The target is a DivIVA domain-containing protein from Saccharothrix.

Target sequence, which may be a single domain of the protein: MSFTSHAGKVRDPTLPHAHRVSALKSCVQLYHPLGFQETLEFLRTTAGRFERDENALLAALEVLEQSRAAWQAAVAEYAERRRAEKRAGSRVPREPNPYRPTRWYG

Starting nanobody, numbered sequentially along the chain rather than by an antibody scheme: QVQLVESGGGLVQAGGSLRLSCAASRRADEFAAFAWFRQAPGKEREFVAKIVWRFIVTTYGDSVKGRFTISRDNAEYLVYLQMDSLKPEDTAVYYCAALESYKGVGDLGAFEYWGQGTQVTVSS

Every structure and binding outcome described here is a computed prediction, not a measurement.

The first variant carries K103D, which reverses a charge in the binder's CDR3 loop. The starting design has no reliable placement on the target, so Lys103 has no known partner. Here K103D is predicted to lower binding. The variant cannot be placed reliably either, which leaves no contacts to explain the drop, and the starting design remains the baseline.

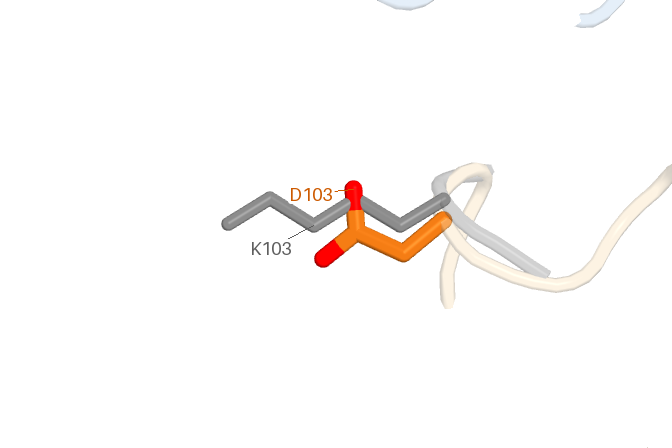
K103D, with the old binder overlaid on the new pose and no target residue near enough to draw; close-ups show the old side chain in gray, the new one in orange and target residues in blue. Only one of the repeated predictions is pictured each time, with dashes for its possible hydrogen bonds; the text goes by what most predictions agree on, which may be fewer bonds.

G106N puts a small polar side chain into CDR3 at Gly106, which likewise has no contacts that can be assigned. When G106N is introduced into the baseline, predicted binding improves. The binder now takes up a definite position, with its Asn106 hydrogen bonding to the target's Thr45 and Thr46 and to the backbone of Thr45. An amide can both donate and accept hydrogen bonds, so it probably gives the loop an anchor on these helical threonines that glycine cannot offer. G106N is carried forward.

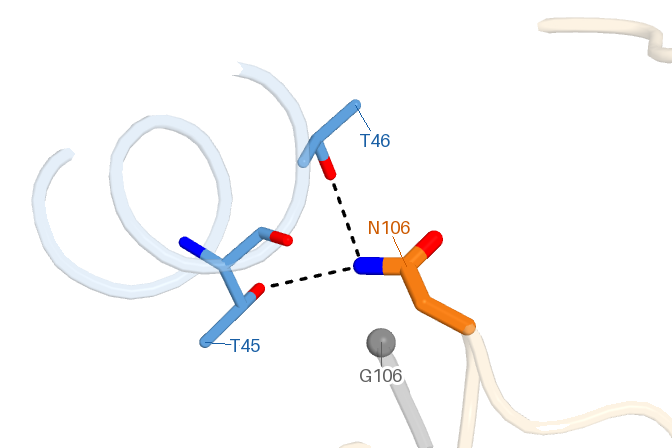
G106N beside the target's Thr45 and Thr46.

G104R replaces another of the binder's CDR3 glycines, one with no consistent target contact. With this variant, binding is expected to stay level with the baseline. Arg104 finds no lasting partner either, although the binder's framework residue Arg72 gains a hydrogen bond to the target's Tyr99. Position 104 probably lies clear of the interface, where even a long, charged side chain matters little. Gly104 stays.

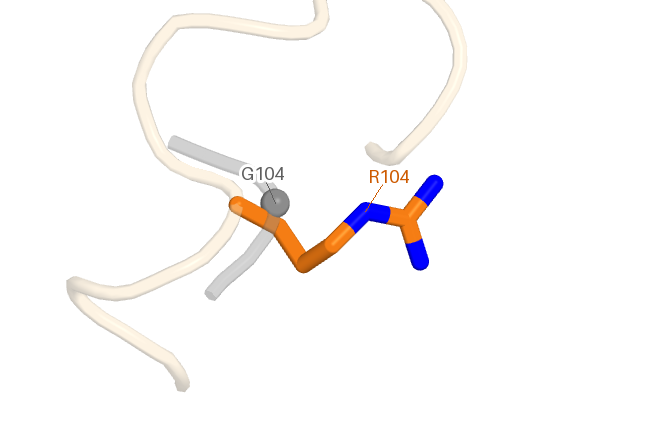
G104R, with no target residue close enough to show.

In CDR2, R54M changes the binder's Arg54, which rests against the target's Leu34. Here the mutation raises predicted binding. Met54 keeps the Leu34 contact, and the binder's Asn106 now packs against the target's Thr46. Meanwhile the binder's Phe55 and Ile56 lose touch with the target's Leu64 and Trp71, respectively. The likely gain is in the character of the contact: methionine offers leucine a flexible, nonpolar surface without bringing along a charged group that prefers water. R54M joins the baseline.

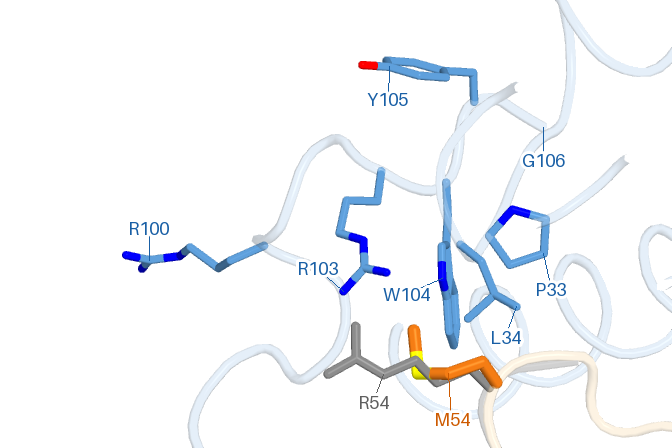
R54M with the target's Pro33, Leu34, Arg100 and the stretch from Arg103 to Gly106.

At the same position, M54Q exchanges the methionine lying on the target's Leu34 for glutamine. When M54Q is introduced, modelled binding is greatly weakened, and the binder no longer has a dependable pose. Glutamine is close to methionine in size, so the cause is probably its chemistry. It puts a polar amide where the leucine seems to need a nonpolar surface, something even arginine can partly supply with its longer stalk. Met54 is retained.

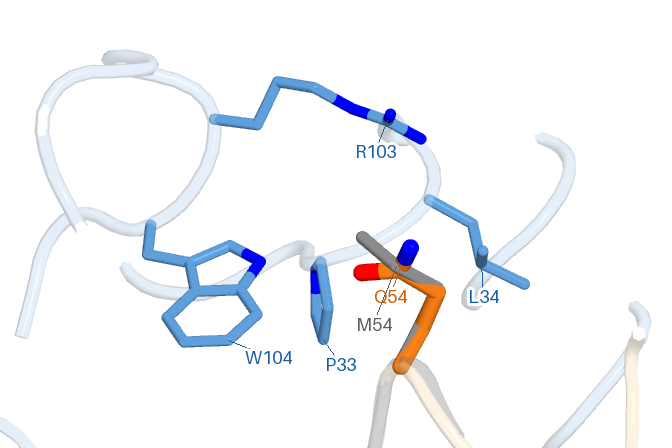
M54Q overlaid on the baseline pose, near the target's Pro33, Leu34, Arg103 and Trp104.

V105W enlarges the binder's Val105, a CDR3 residue that packs against the target's Phe42. Once this variant is considered, binding is expected to fall far below the baseline. No trustworthy arrangement of the complex emerges. Tryptophan can pair well with phenylalanine when there is room, but its rigid double ring may not fit a space that suits valine, and it could also displace the binder's neighboring Asn106. The baseline keeps Val105.

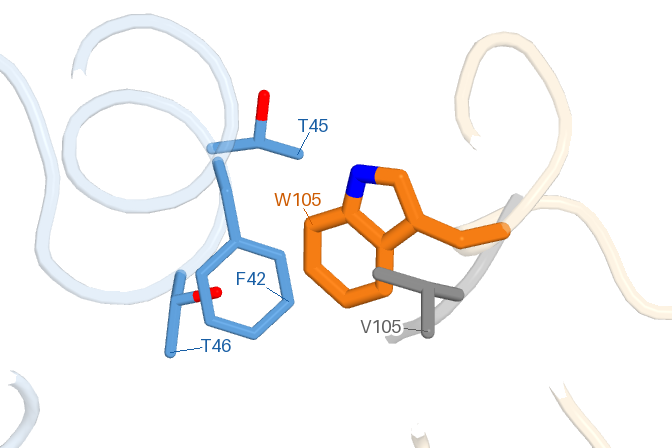
V105W next to the target's Phe42, Thr45 and Thr46.

I56A trims the binder's Ile56, which sits in CDR2 against the target's Ala70. Here I56A lowers predicted binding. Ala56 only grazes the target's Gln66 and Ala70, and the binder's adjacent Val57 loses its packing on the target's Ser67. A target alanine projects very little from its helix, so the binder probably has to supply the reach, and a lone methyl group falls short. Ile56 remains.

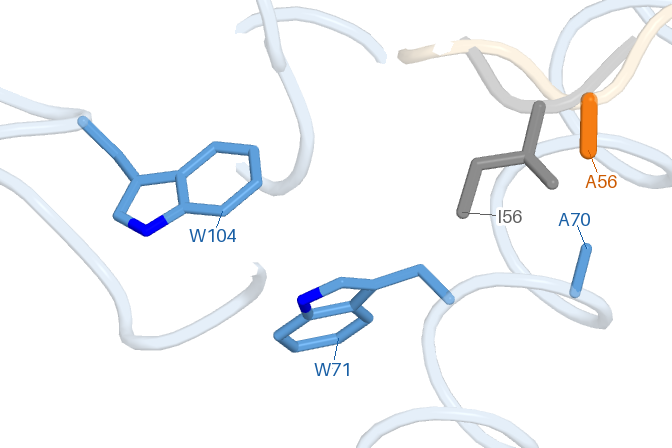
I56A with the target's Ala70, Trp71 and Trp104.

F55Q alters the binder's Phe55, also in CDR2. Its ring is nestled among the target's Pro33, Leu34, Thr39, Phe42 and Ser67, and its backbone hydrogen bonds to Ser67. When F55Q is introduced into the baseline, predicted binding is severely weakened, and the binder's position becomes uncertain. The site is largely nonpolar, so an amide placed there would probably give up its hydrogen bonds to water with little in return. Glutamine has the same backbone groups as phenylalanine, but that is evidently not enough to hold the pose. Phe55 stays.

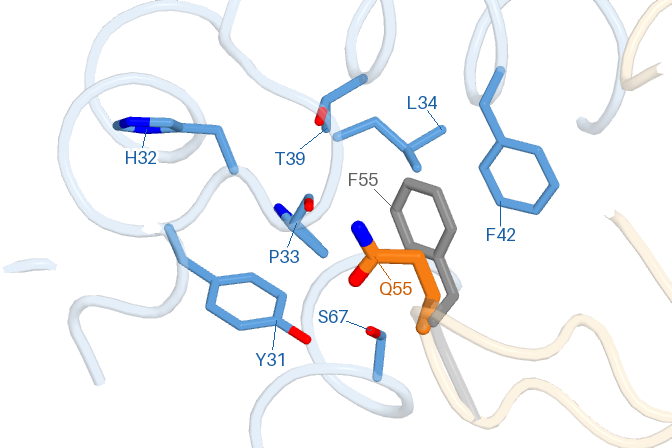
F55Q overlaid on the baseline pose, among the target's Tyr31, His32, Pro33, Leu34, Thr39, Phe42 and Ser67.

V57G removes the side chain of the binder's Val57, the CDR2 residue that leans on the target's Ser67. With this variant, binding is expected to decrease sharply relative to the baseline. The complex cannot be modelled with confidence. Glycine takes away the packing surface and also frees the backbone, so it may loosen the whole stretch that presents the binder's Met54, Phe55 and Ile56. The mutation is not kept.

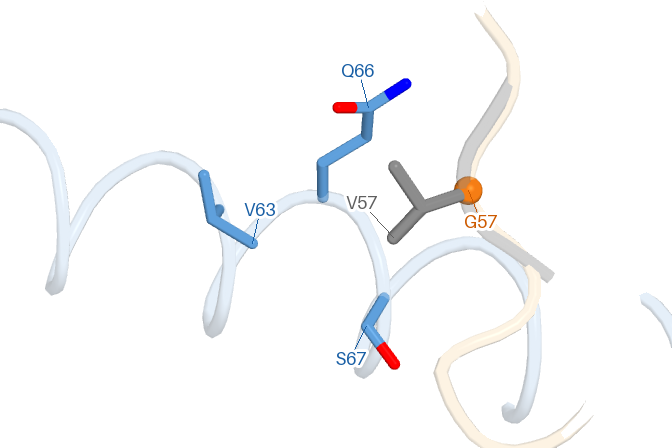
V57G overlaid on the baseline pose, beside the target's Val63, Gln66 and Ser67.

V57I instead adds a carbon to that valine at the target's Ser67. Here V57I raises predicted binding. Ile57 holds on to Ser67 and also reaches the target's Phe42, while the binder's Asn106 gives up its hydrogen bond to the backbone of the target's Thr45 and its packing on Thr46. Isoleucine preserves valine's branched shape, and the added nonpolar contact with the aromatic ring seems to outweigh those losses. V57I becomes part of the baseline.

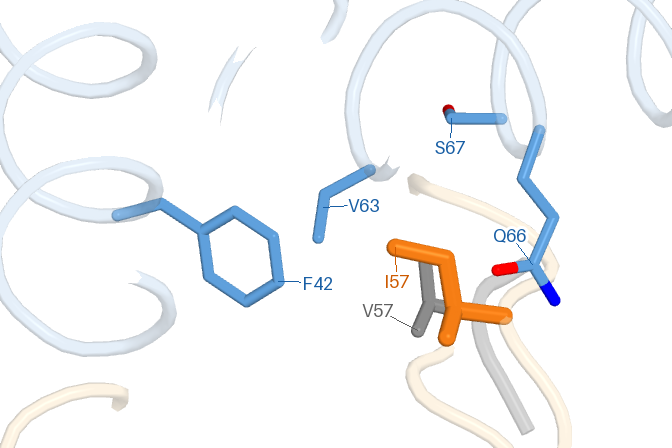
V57I with the target's Phe42, Val63, Gln66 and Ser67.

One residue along, T58L replaces the binder's Thr58, which only brushes the target's Gln66. When T58L is introduced, predicted binding is essentially unchanged. Leu58 makes the same glancing contact, although the binder's Asn106 regains its packing on the target's Thr46. This position appears to lie at the rim of the interface, where a more hydrophobic side chain has little to bury itself against. Thr58 is retained.

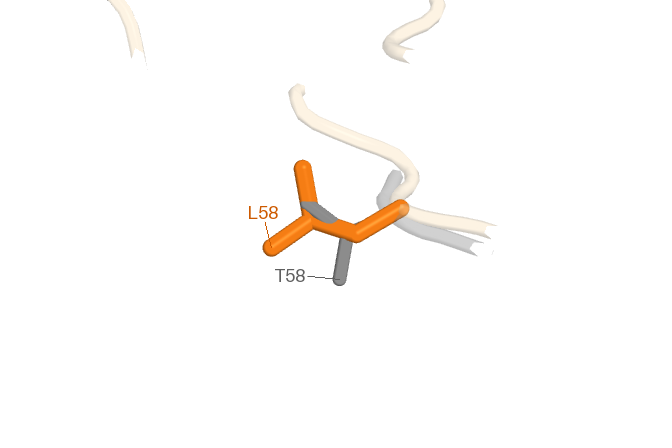
T58L, with no target residue within drawing distance.

K103Y places an aromatic ring in CDR3 at the binder's Lys103, which in the present baseline lightly touches the target's Thr45. Once this variant is considered, binding is expected to drop far below the baseline. The binder moves to a different pose, Tyr103 has no stable partner, and the binder's Met54 loses a contact that it makes in the baseline with the target's Pro33. Lysine's faint contact does not explain so large an effect. Since aspartate also fares worse here, lysine may matter indirectly, through its charge or the shape of the loop. Lys103 stays.

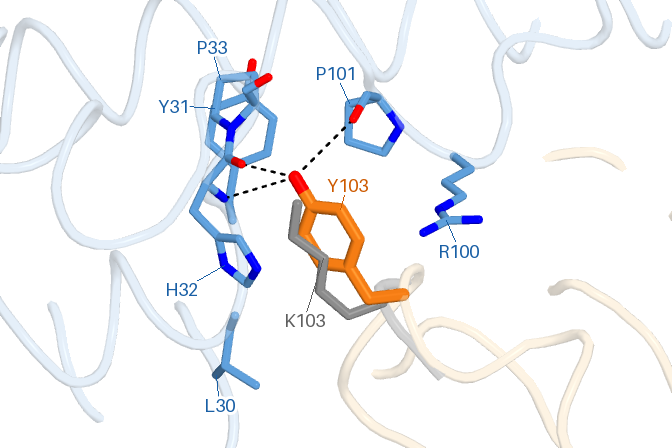
K103Y, with the old binder overlaid on the new pose, near the target's Leu30, Tyr31, His32, Pro33, Arg100 and Pro101.

M54K puts a positive charge at the binder's Met54, which now lies against both Pro33 and Leu34 of the target. Here M54K lowers predicted binding. Lys54 still touches Leu34 but no longer Pro33, while the binder's Asn106 picks up packing on the target's Thr46. Lysine probably behaves as arginine does, lending its hydrocarbon stalk to the leucine while its charged tip suits the patch poorly. That would explain why both keep a pose that glutamine loses, yet neither matches methionine. The baseline keeps Met54.

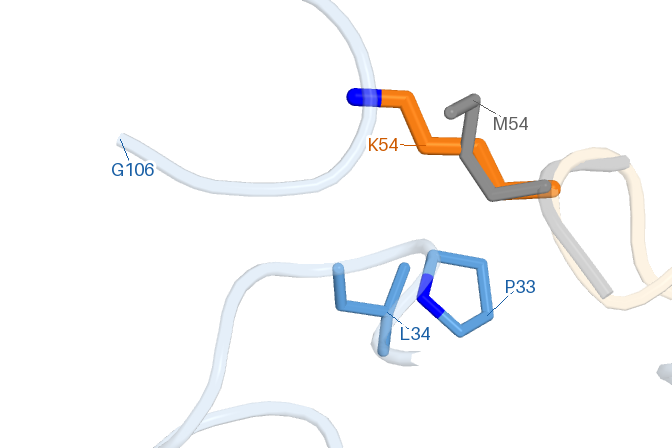
M54K beside the target's Pro33, Leu34 and Gly106.

F55Y adds a hydroxyl to the binder's Phe55, still surrounded by the target's Pro33, Leu34, Thr39, Phe42 and Ser67 and hydrogen bonded to Ser67 through its backbone. When F55Y is introduced into the baseline, modelled binding is greatly weakened, and no reliable pose remains. The ring itself is unchanged, which points to the hydroxyl. The pocket may be too shallow for it, or may bury it without a suitable hydrogen-bonding partner. The mutation is set aside.

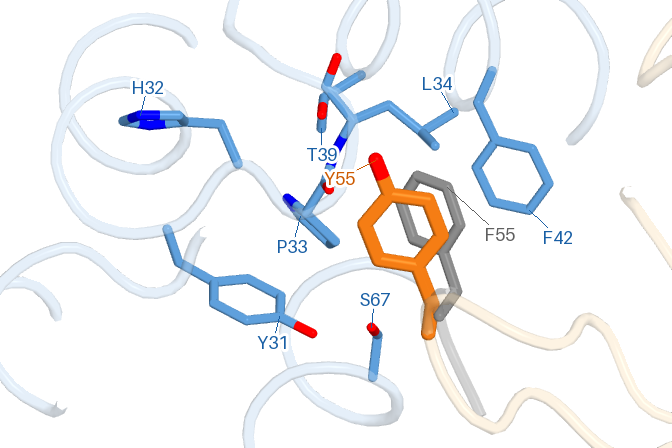
F55Y overlaid on the baseline pose, among the target's Tyr31, His32, Pro33, Leu34, Thr39, Phe42 and Ser67.

F55M swaps the binder's ring in that same pocket for a flexible, sulfur-containing chain. With this variant, binding is expected to stay level with the baseline. Met55 packs against the target's Pro33, Leu34, Phe42 and Ser67 and preserves the backbone hydrogen bond, missing only Thr39. Elsewhere, the binder's Asn106 gains a hydrogen bond to the target's Thr45, and the binder's Met54 slips off Pro33. Taken with glutamine and tyrosine, this suggests that the pocket needs nonpolar bulk without a polar tip, and that an aromatic ring is optional. With no clear gain, Phe55 remains.

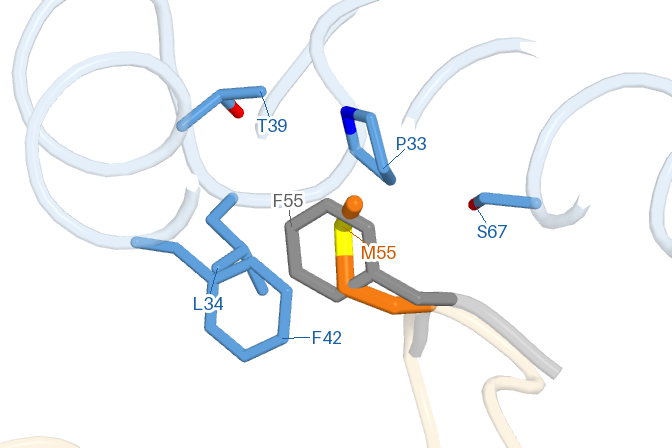
F55M with the target's Pro33, Leu34, Thr39, Phe42 and Ser67.

I56A returns on the current baseline, where the binder's Ile56 has Ile57 as its neighbor and packs against the target's Trp71 as well as Ala70. Here I56A lowers predicted binding sharply, and the binder can no longer be placed with confidence. The loss is larger than before, plausibly because isoleucine now also covers the tryptophan and so has more to give up. The cost of a mutation can depend on the design in which it is made. Ile56 stays.

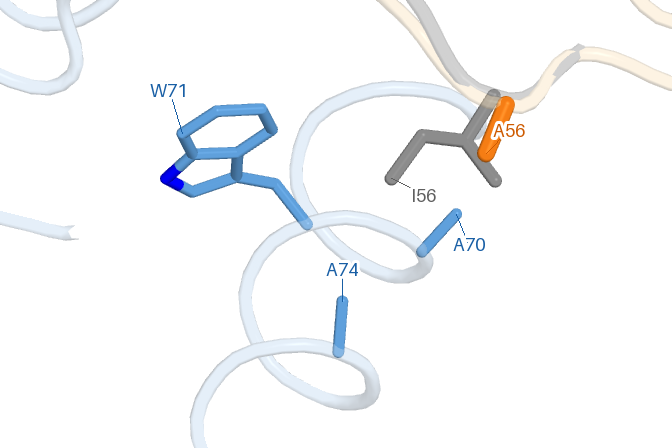
I56A overlaid on the baseline pose, beside the target's Ala70, Trp71 and Ala74.

The best design overall carries G106N, R54M and V57I. It is predicted to bind far better than the starting nanobody, and its interface is modelled with confidence.

Its sequence is: QVQLVESGGGLVQAGGSLRLSCAASRRADEFAAFAWFRQAPGKEREFVAKIVWMFIITTYGDSVKGRFTISRDNAEYLVYLQMDSLKPEDTAVYYCAALESYKGVNDLGAFEYWGQGTQVTVSS

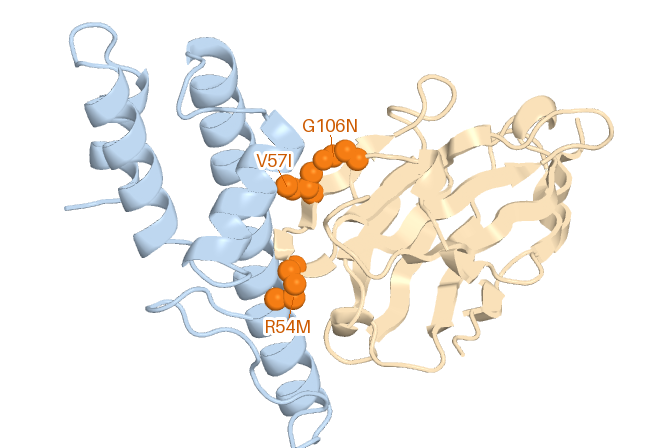
The whole final complex, with the target in pale blue, the binder in pale orange and the side chains that differ from the start as orange spheres.

For this target, the predictions favor a nonpolar CDR2 laid across the loop residues Pro33 and Leu34 and the helical surface at Phe42, Ser67, Ala70 and Trp71. In the binder, position 55 is central and does best with phenylalanine or methionine, its backbone bonded to the target's Ser67. Methionine is preferred at 54, and isoleucine at both 56 and 57. The binder's CDR3 adds a compact valine at 105 against the target's Phe42 and an asparagine at 106 that hydrogen bonds to the target's Thr46.

Other modelled contacts are not tested by mutation. The binder's Val52 and Tyr102 also pack on the target's Phe42, with Tyr102 reaching Leu34. The binder's framework meets a target loop, pairing Arg72 with Tyr99, Asn74 with Pro98, Ala75 with Glu95, and Glu76 with Arg94 in a salt bridge, although the binder's Asp73 sits near the like charge of the target's Glu95.

In the binder, the predictions argue against polar or charged tips at 54, polar tips at 55, smaller side chains at 56 and 57, and tryptophan's bulk at 105. They prefer lysine at 103 over aspartate or tyrosine, for reasons the contacts leave open, while the larger side chains tried at 58 and 104 make little difference.